Client: The target is a tail protein from a viral metagenome: MAVTKLAGQGRQNGYNTCVIADEGTTSAAVDTEGYGITGLLIPTIDTANLTFTVSNLSDGTFYTVKDMDGSTFTITAGTGAFAVGSDDLSPLFGYRFIKVVSSATQSTAAVTFTFTLKG

The starting nanobody is: QVQLQESGGGLVQAGGSLRLSCTVSGRLLSPSSIGWFRQAAGKGREFVAAMSWEDDASYHTDSVKGRFTISKDSAKNTMYLQMNSLKPEDTAVYYCAHYNSRVNLHRAEKYGNWGQGTQVTVSS

The two are predicted to dock like this:
């Protein structure tokens, strides 16, 4: 039996995740595998500003993501989960490995961030 | 069209308190944030604090942390800035502004709608 591919089906959406552990501030690196970022799903967290570090090497130096004006690219989060669309995520495009950094210790529970991806 | 009106400014002695109000009219799309900015004479516009309209996420600039509190009353479509322990360096025109995101709330150029401002003057 062969798998039938439906006409008109485009690229598959995918995702990958990273976690800030309980009592932590910085996630392990998420591997985007070079796919395009289409969104970021942010759970309820202890209120904090989220910043990002990036690298092309999982064990290399990670660099803070800046906006065009030299300020640090920042997403404010707290109670209430929400999604950030690709229009606001362009500072993260083109990097394979991304860490999420919280300005506050996440002491209520470990928090999982989901990067939605397009192959 | 989102419209914003500040009120509550005035003259106060150092160490005193004021509460600014930002009344919002028009349709707010989700997500929305309301930010407070201030501008002293001859200076650029400085971020003070912002809060998400949909939840309790907020951020304050370091110079006002512990002295200013941002809050909201959704039933009245109003965002508040409670300013305590006021100092002469807090003297400025205070503006509220609207932005339909949570990304980079401290950047004034991101905000698309602004109130007309309310003067706060702190005398020594």
């Amino acid at each position: 039996m062969a798998v039938t591919k439906l006409a008109g089906q485009g690229r598959q959406n995918g995702y990958n995740t990273c976690v800030i552990a309980d009592e932590g501030t910085t996630s392990a690196a998420v591997d985007t595998e070079g796919y395009g970022i289409t969104g970021l799903l942010i759970p309820t967290i202890d209120t904090a500003n989220l910043t990002f570090t990036v690298s092309n090497l999982s064990d290399g130096t990670f660099y803070t993501v800046k906006d065009m004006d030299g300020s640090t690219f920042t997403i404010t989060a707290g109670t209430g989960a929400f999604a950030v669309g690709s229009d606001d995520l362009s500072p993260l495009f083109g990097y394979r490995f991304i860490k999420v950094v919280s300005s506050a210790t996440q002491s209520t529970a470990a928090v999982t961030f989901t990067f939605t991806l397009k192959g | 069209q989102v419209q914003l009106q500040e009120s509550g400014g005035g003259l106060v002695q150092a160490g005193g308190s004021l509460r600014l109000s930002c009344t919002v009219s028009g349709r707010l799309l989700s997500p929305s944030s309301i930010g407070w900015f201030r501008q002293a004479a001859g200076k650029g516009r400085e971020f003070v604090a912002a809060m998400s309209w949909e939840d309790d996420a907020s951020y304050h600039t370091d110079s006002v942390k512990g002295r200013f509190t941002i809050s909201k009353d959704s039933a009245k479509n109003t965002m508040y800035l409670q300013m305590n322990s006021l100092k002469p360096e807090d003297t400025a025109v205070y503006y509220c502004a609207h932005y339909n995101s949570r990304v980079n709330l401290h950047r004034a150029e991101k905000y698309g709608n602004w109130g007309q401002g309310t003067q706060v003057t702190v005398s020594s």

Consultant: The structures and binding effects here are computed estimates, which only experiments could confirm.

Client: Numbering each chain sequentially, what does D56I+A57Q+L105R do to the nanobody?

Consultant: Its D56 grazes target T47 and T79, A57 rests on target A77, and L105 on target T76. The variant is predicted to weaken binding sharply. No reliable pose emerges, and the three mutations cannot be judged separately.

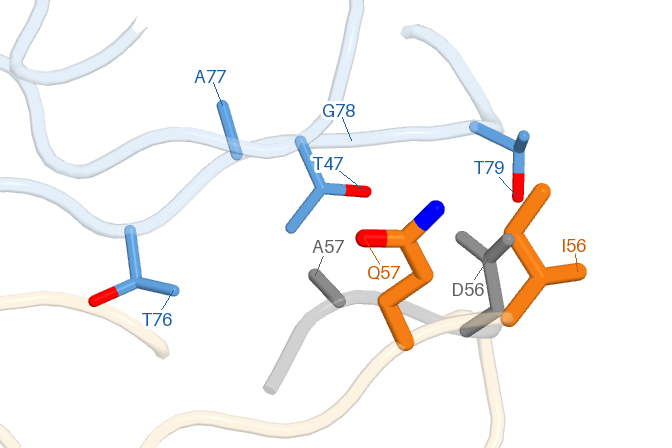
A57Q and D56I on the starting pose near target T47, A77 and T79, with old side chains gray, new ones orange and target residues blue. Dashes in these pictures mark polar contacts in a single prediction; the discussion ignores those that don't recur across predictions.

Client: What about D55L? Binder D55 only brushes target T79 and G80.

Consultant: The modelled interface deteriorates, leaving no dependable pose. Leucine cannot hydrogen-bond through its side chain, which may matter beside this target loop.

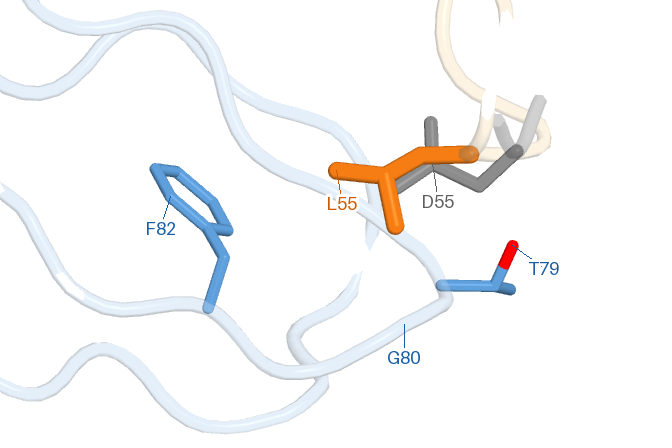
D55L on the starting pose, near target T79, G80 and F82.

Client: And W53L+A108R+G112A? None of these binder residues makes steady contact with the target.

Consultant: Together they are predicted to impair binding, and the pose becomes uncertain. Contacts don't explain this; the binder's loops may change shape.

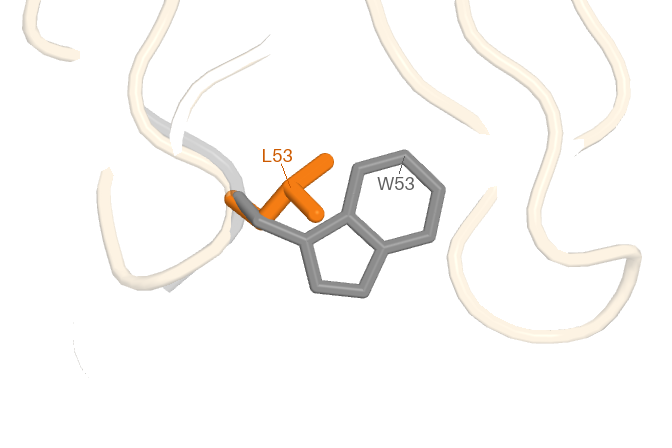
W53L, with no target residue close enough to show.

Client: How does Y59L+N104M+L105H fare?

Consultant: Binder Y59 lies against target N49, and L105 against T76. Binder N104 hydrogen-bonds to target D67 and the T74 backbone, and touches F73. The modelled interface deteriorates badly, with no trustworthy pose. Losing N104's polar side chain is one possible cause.

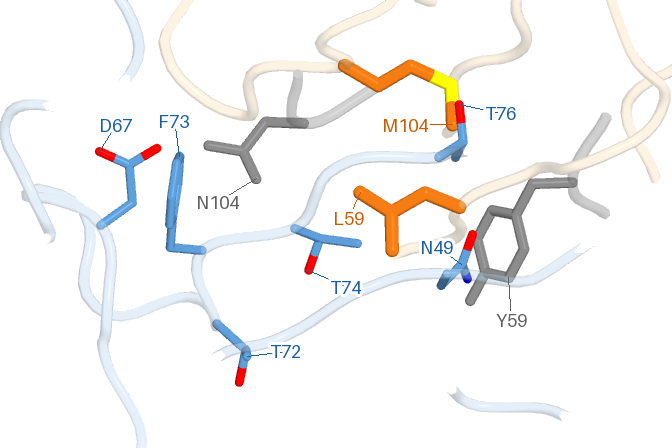
N104M and Y59L near target N49, D67, F73 and T74.

Client: Next is S58D+V103F+H106I.

Consultant: Binder S58 skims target T47 and T76, and H106 skims S71, T72 and T74. Binder V103 nestles among target F73, I75, V84 and D88. Binding is predicted to weaken greatly, and no clear pose forms. Phenylalanine may overfill valine's mostly hydrophobic niche, though it is not tested alone.

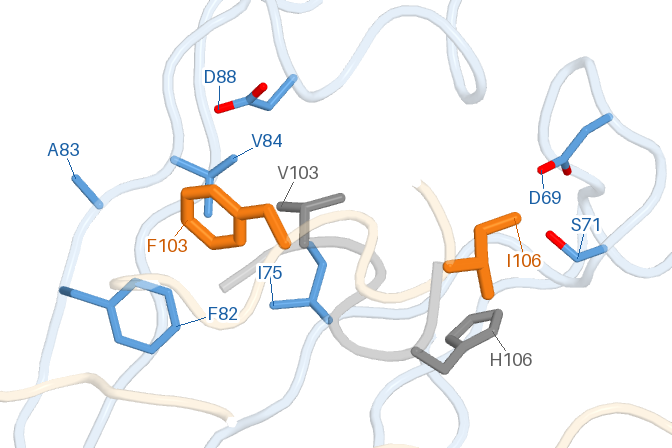
V103F and H106I near target S71, I75, V84 and D88.

Client: What happens with D56L+S58G+R107Y?

Consultant: Binder D56 and S58 make only glancing contacts, while R107 forms salt bridges with target D67 and D69. The combination is predicted to impair binding severely, without a settled pose. Tyrosine has no positive charge to offer that acidic pair, which plausibly contributes.

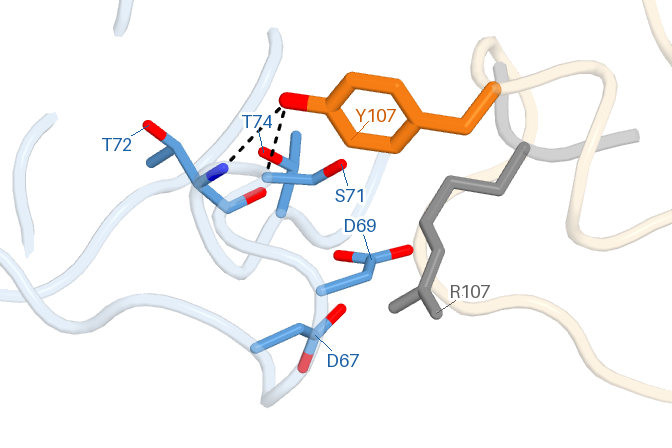
R107Y near target D67, D69 and S71.

Client: And Y59F+N104E+E109V?

Consultant: Binder Y59 touches target N49, N104 bonds to D67 and T74, and E109 sits near the similarly charged D69. The modelled interface deteriorates and the pose is unresolved. Any relief from removing E109's charge seems outweighed, perhaps by the longer side chain at 104.

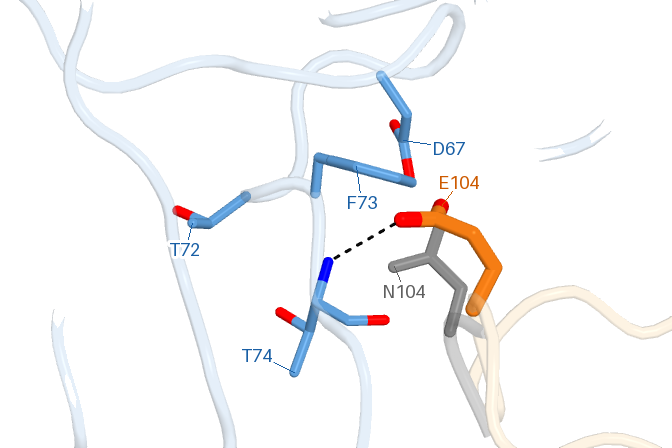
N104E near target D67, F73 and T74.

Client: What about S33N+S58F+R107K?

Consultant: Binder S33 has no steady contact, S58 barely reaches target T47 and T76, and R107 pairs with D67 and D69. This variant is predicted to strengthen binding and becomes the current lead. Binder F58 packs against target T47, while K107 keeps both salt bridges and adds a hydrogen bond to S71. Binder D55 also settles against target G80, and N33 still makes no steady contact. The added contacts probably help, but no single mutation can take the credit.

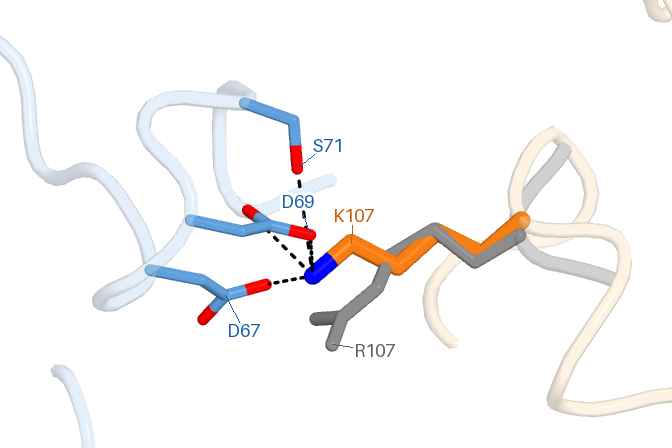
R107K near target D67, D69 and S71.

Client: From that lead, what does D56T+F58A+K107R do?

Consultant: Binder D56 now touches and hydrogen-bonds to target T79, F58 covers T47, and K107 engages D67, D69 and S71. Binding is predicted to weaken. T56 and A58 make no steady contact, and R107 keeps the salt bridges but not the S71 bond. Binder D55 and A57 also let go of target G80 and A77, suggesting that their whole loop, CDR2, loosens.

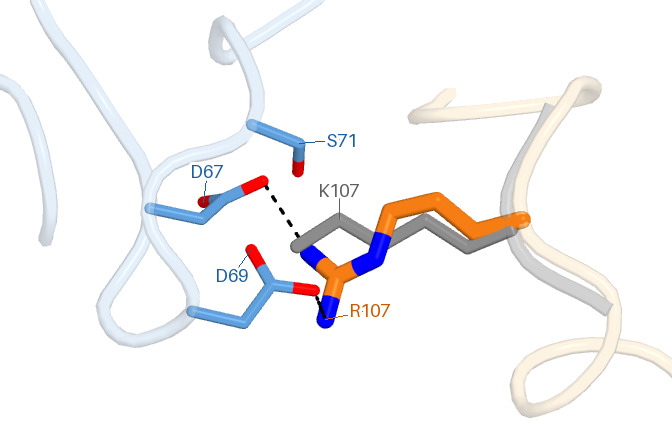
K107R near target D67, D69 and S71.

Client: And R102Y? Binder R102 bonds backbone to backbone with target T76 and packs against F82.

Consultant: The modelled interface deteriorates drastically, with no credible pose. A rigid ring may not fit where arginine's flexible chain lies.

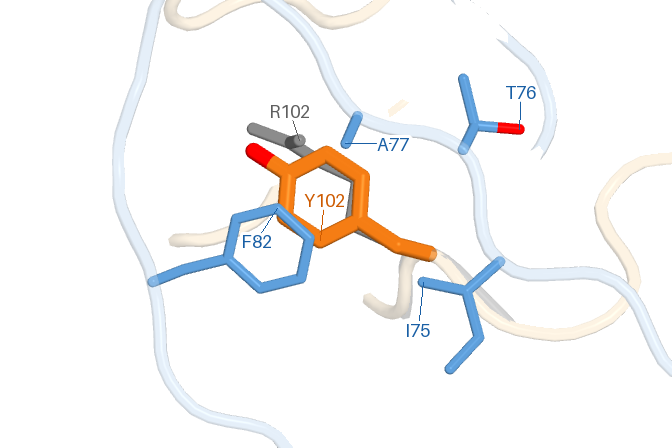
R102Y near target T76 and F82.

Client: How about L105F, where the binder's leucine rests on target T76?

Consultant: It is predicted to impair binding heavily, and no pose is reliable. Earlier variants with arginine or histidine here also fared poorly, albeit alongside other mutations, so the site may favor leucine's shape.

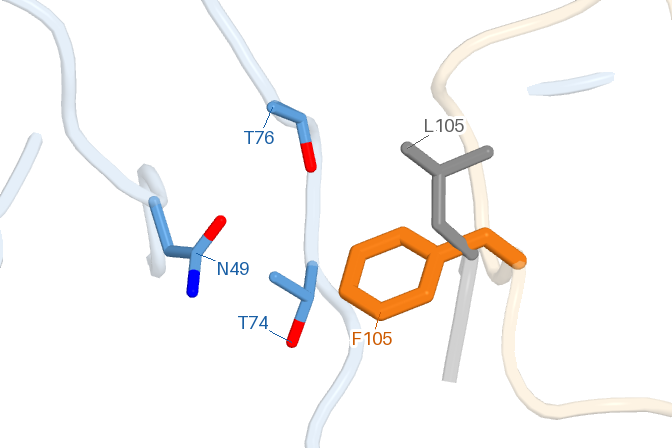
L105F near target N49, T74 and T76.

Client: What does D56L+F58Q+N104L do?

Consultant: Binder D56 holds target T79, F58 touches T47, and N104 bonds to D67 and T74. The variant is predicted to weaken binding greatly, leaving the pose undetermined. It removes two polar side chains and an aromatic one from the interface, and any of these could matter.

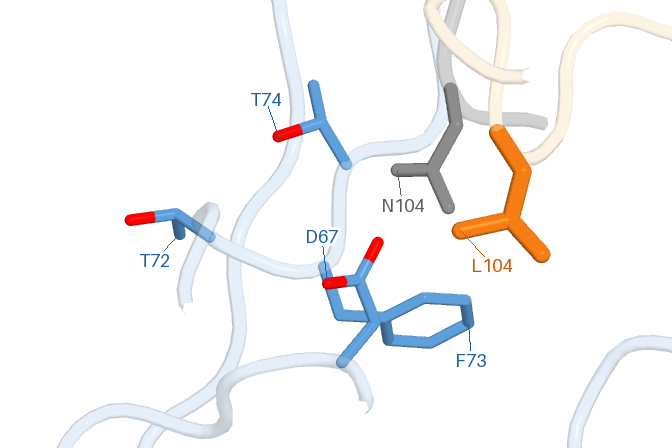
N104L near target D67, F73 and T74.

Client: And N104H alone, replacing the asparagine that bonds to target D67 and T74?

Consultant: The modelled interface deteriorates sharply, again without a convincing pose. Histidine can hydrogen-bond, so polarity alone seems insufficient; its ring is probably too bulky here.

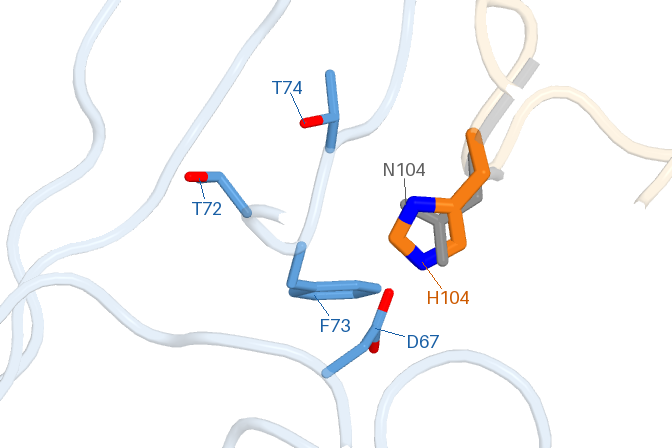
N104H near target D67, F73 and T74.

Client: What about D56E? Binder D56 sits against target T79 and hydrogen-bonds to it.

Consultant: Binding is predicted to weaken. E56 merely grazes target T47, binder D55 loses its bond to the G80 backbone, and F58 leaves T47. Since the charge is unchanged, the extra length is the likely problem.

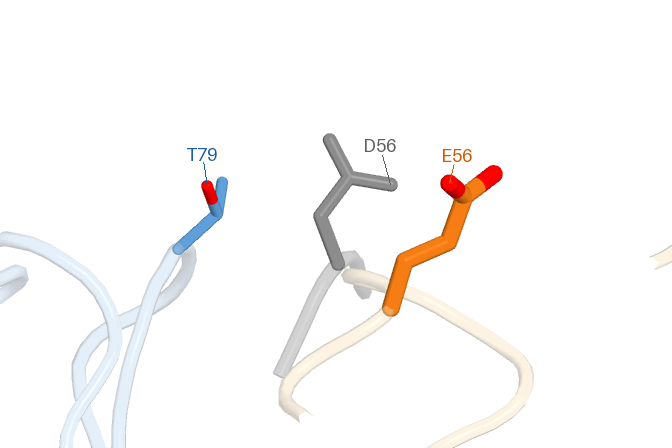
D56E near target T79.

Client: And R102T, at the binder position touching target T76 and F82?

Consultant: This mutation is predicted to impair binding. Threonine keeps the backbone pairing and adds contacts with T76, but gives up F82. Binder D55, A57 and F58 also lose their packing, so arginine's reach may help seat the neighboring loop.

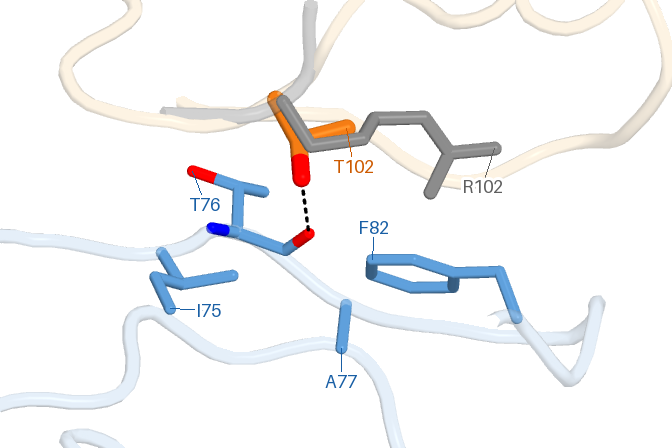
R102T near target T76 and F82.

Client: How does A57L fare? The binder's alanine lies against target A77.

Consultant: The modelled interface deteriorates. L57 packs on target T47 and T76 instead, and binder R102 gains packing on T76, but D55 loses G80 and F58 loses T47. The larger side chain seems to displace its neighbors.

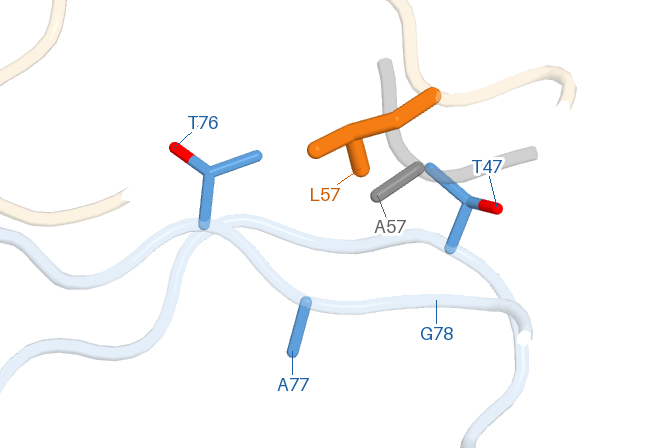
A57L near target T47, T76 and A77.

Client: What about N104D? Binder N104 bonds to target D67 and the T74 backbone.

Consultant: It is predicted to improve binding, making this variant the current lead. D104 keeps the T74 bonds but trades the D67 bond for a nearby like charge, and binder K107 loses its bond to S71. Meanwhile, binder D55 gains a hydrogen bond to the target T79 backbone, and D56 gains one to T47. Aspartate's asparagine-like shape probably preserves the fit, though the local contacts don't explain the gain.

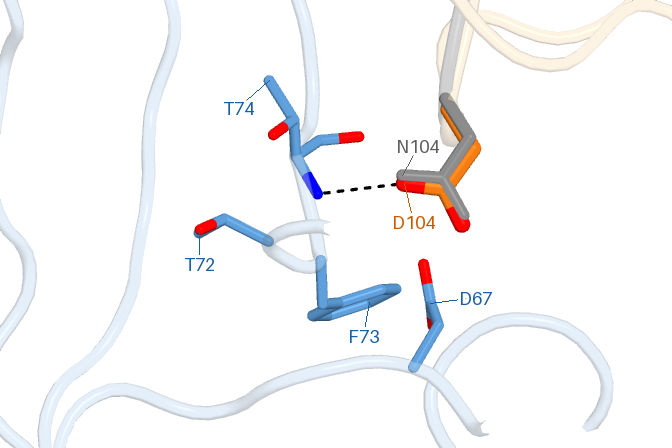
N104D near target D67, F73 and T74.

Client: And Y59S, where the binder's tyrosine leans on target N49?

Consultant: The modelled interface improves, and this variant becomes the current lead. S59 hydrogen-bonds to N49, so a small polar group appears to suit that amide better than a ring does.

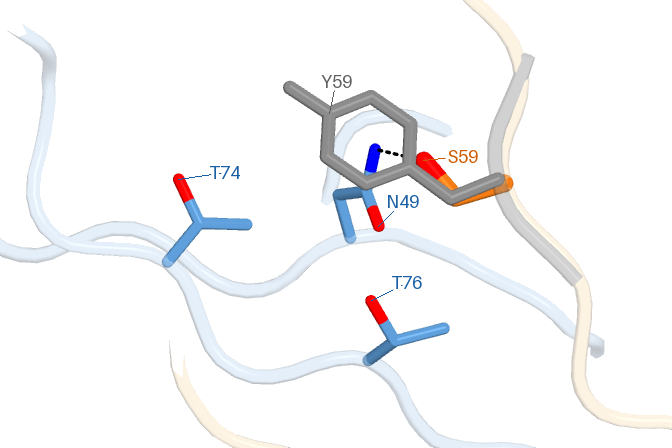
Y59S near target N49, T74 and T76.

Client: Which design is best overall?

Consultant: That one, carrying S33N+S58F+Y59S+N104D+R107K. It has a confidently modelled interface and is predicted to bind far more strongly than the start. Its sequence is: QVQLQESGGGLVQAGGSLRLSCTVSGRLLSPSNIGWFRQAAGKGREFVAAMSWEDDAFSHTDSVKGRFTISKDSAKNTMYLQMNSLKPEDTAVYYCAHYNSRVDLHKAEKYGNWGQGTQVTVSS

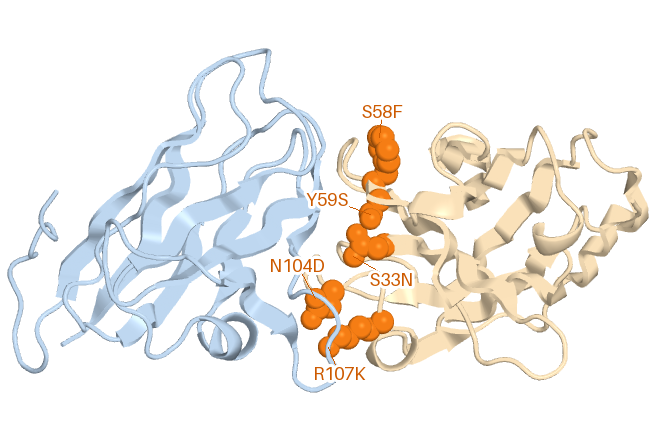
The final complex, with the target pale blue, the binder pale orange and the mutated side chains as orange spheres.

Client: So what does this target want from a binder?

Consultant: The predictions favor a CDR3 that pairs its backbone with target T74 and T76 through binder positions 104 and 102. They prefer arginine at 102 reaching target F82, valine at 103 against F73 and I75, a short aspartate or asparagine at 104, and leucine at 105 on T76. A positive charge at 107, lysine in the best design, meets target D67 and D69.

In CDR2, they favor aspartates at 55 and 56 bonding to target T47, T79 and G80, a small alanine at 57 against A77, phenylalanine at 58 on T47, and serine at 59 for N49. They argue against rings at 102, 104 and 105, longer side chains at 56, 57 and 104, and leucine at 55. Rings at 103 and 107 also look risky, though those appear only in combinations.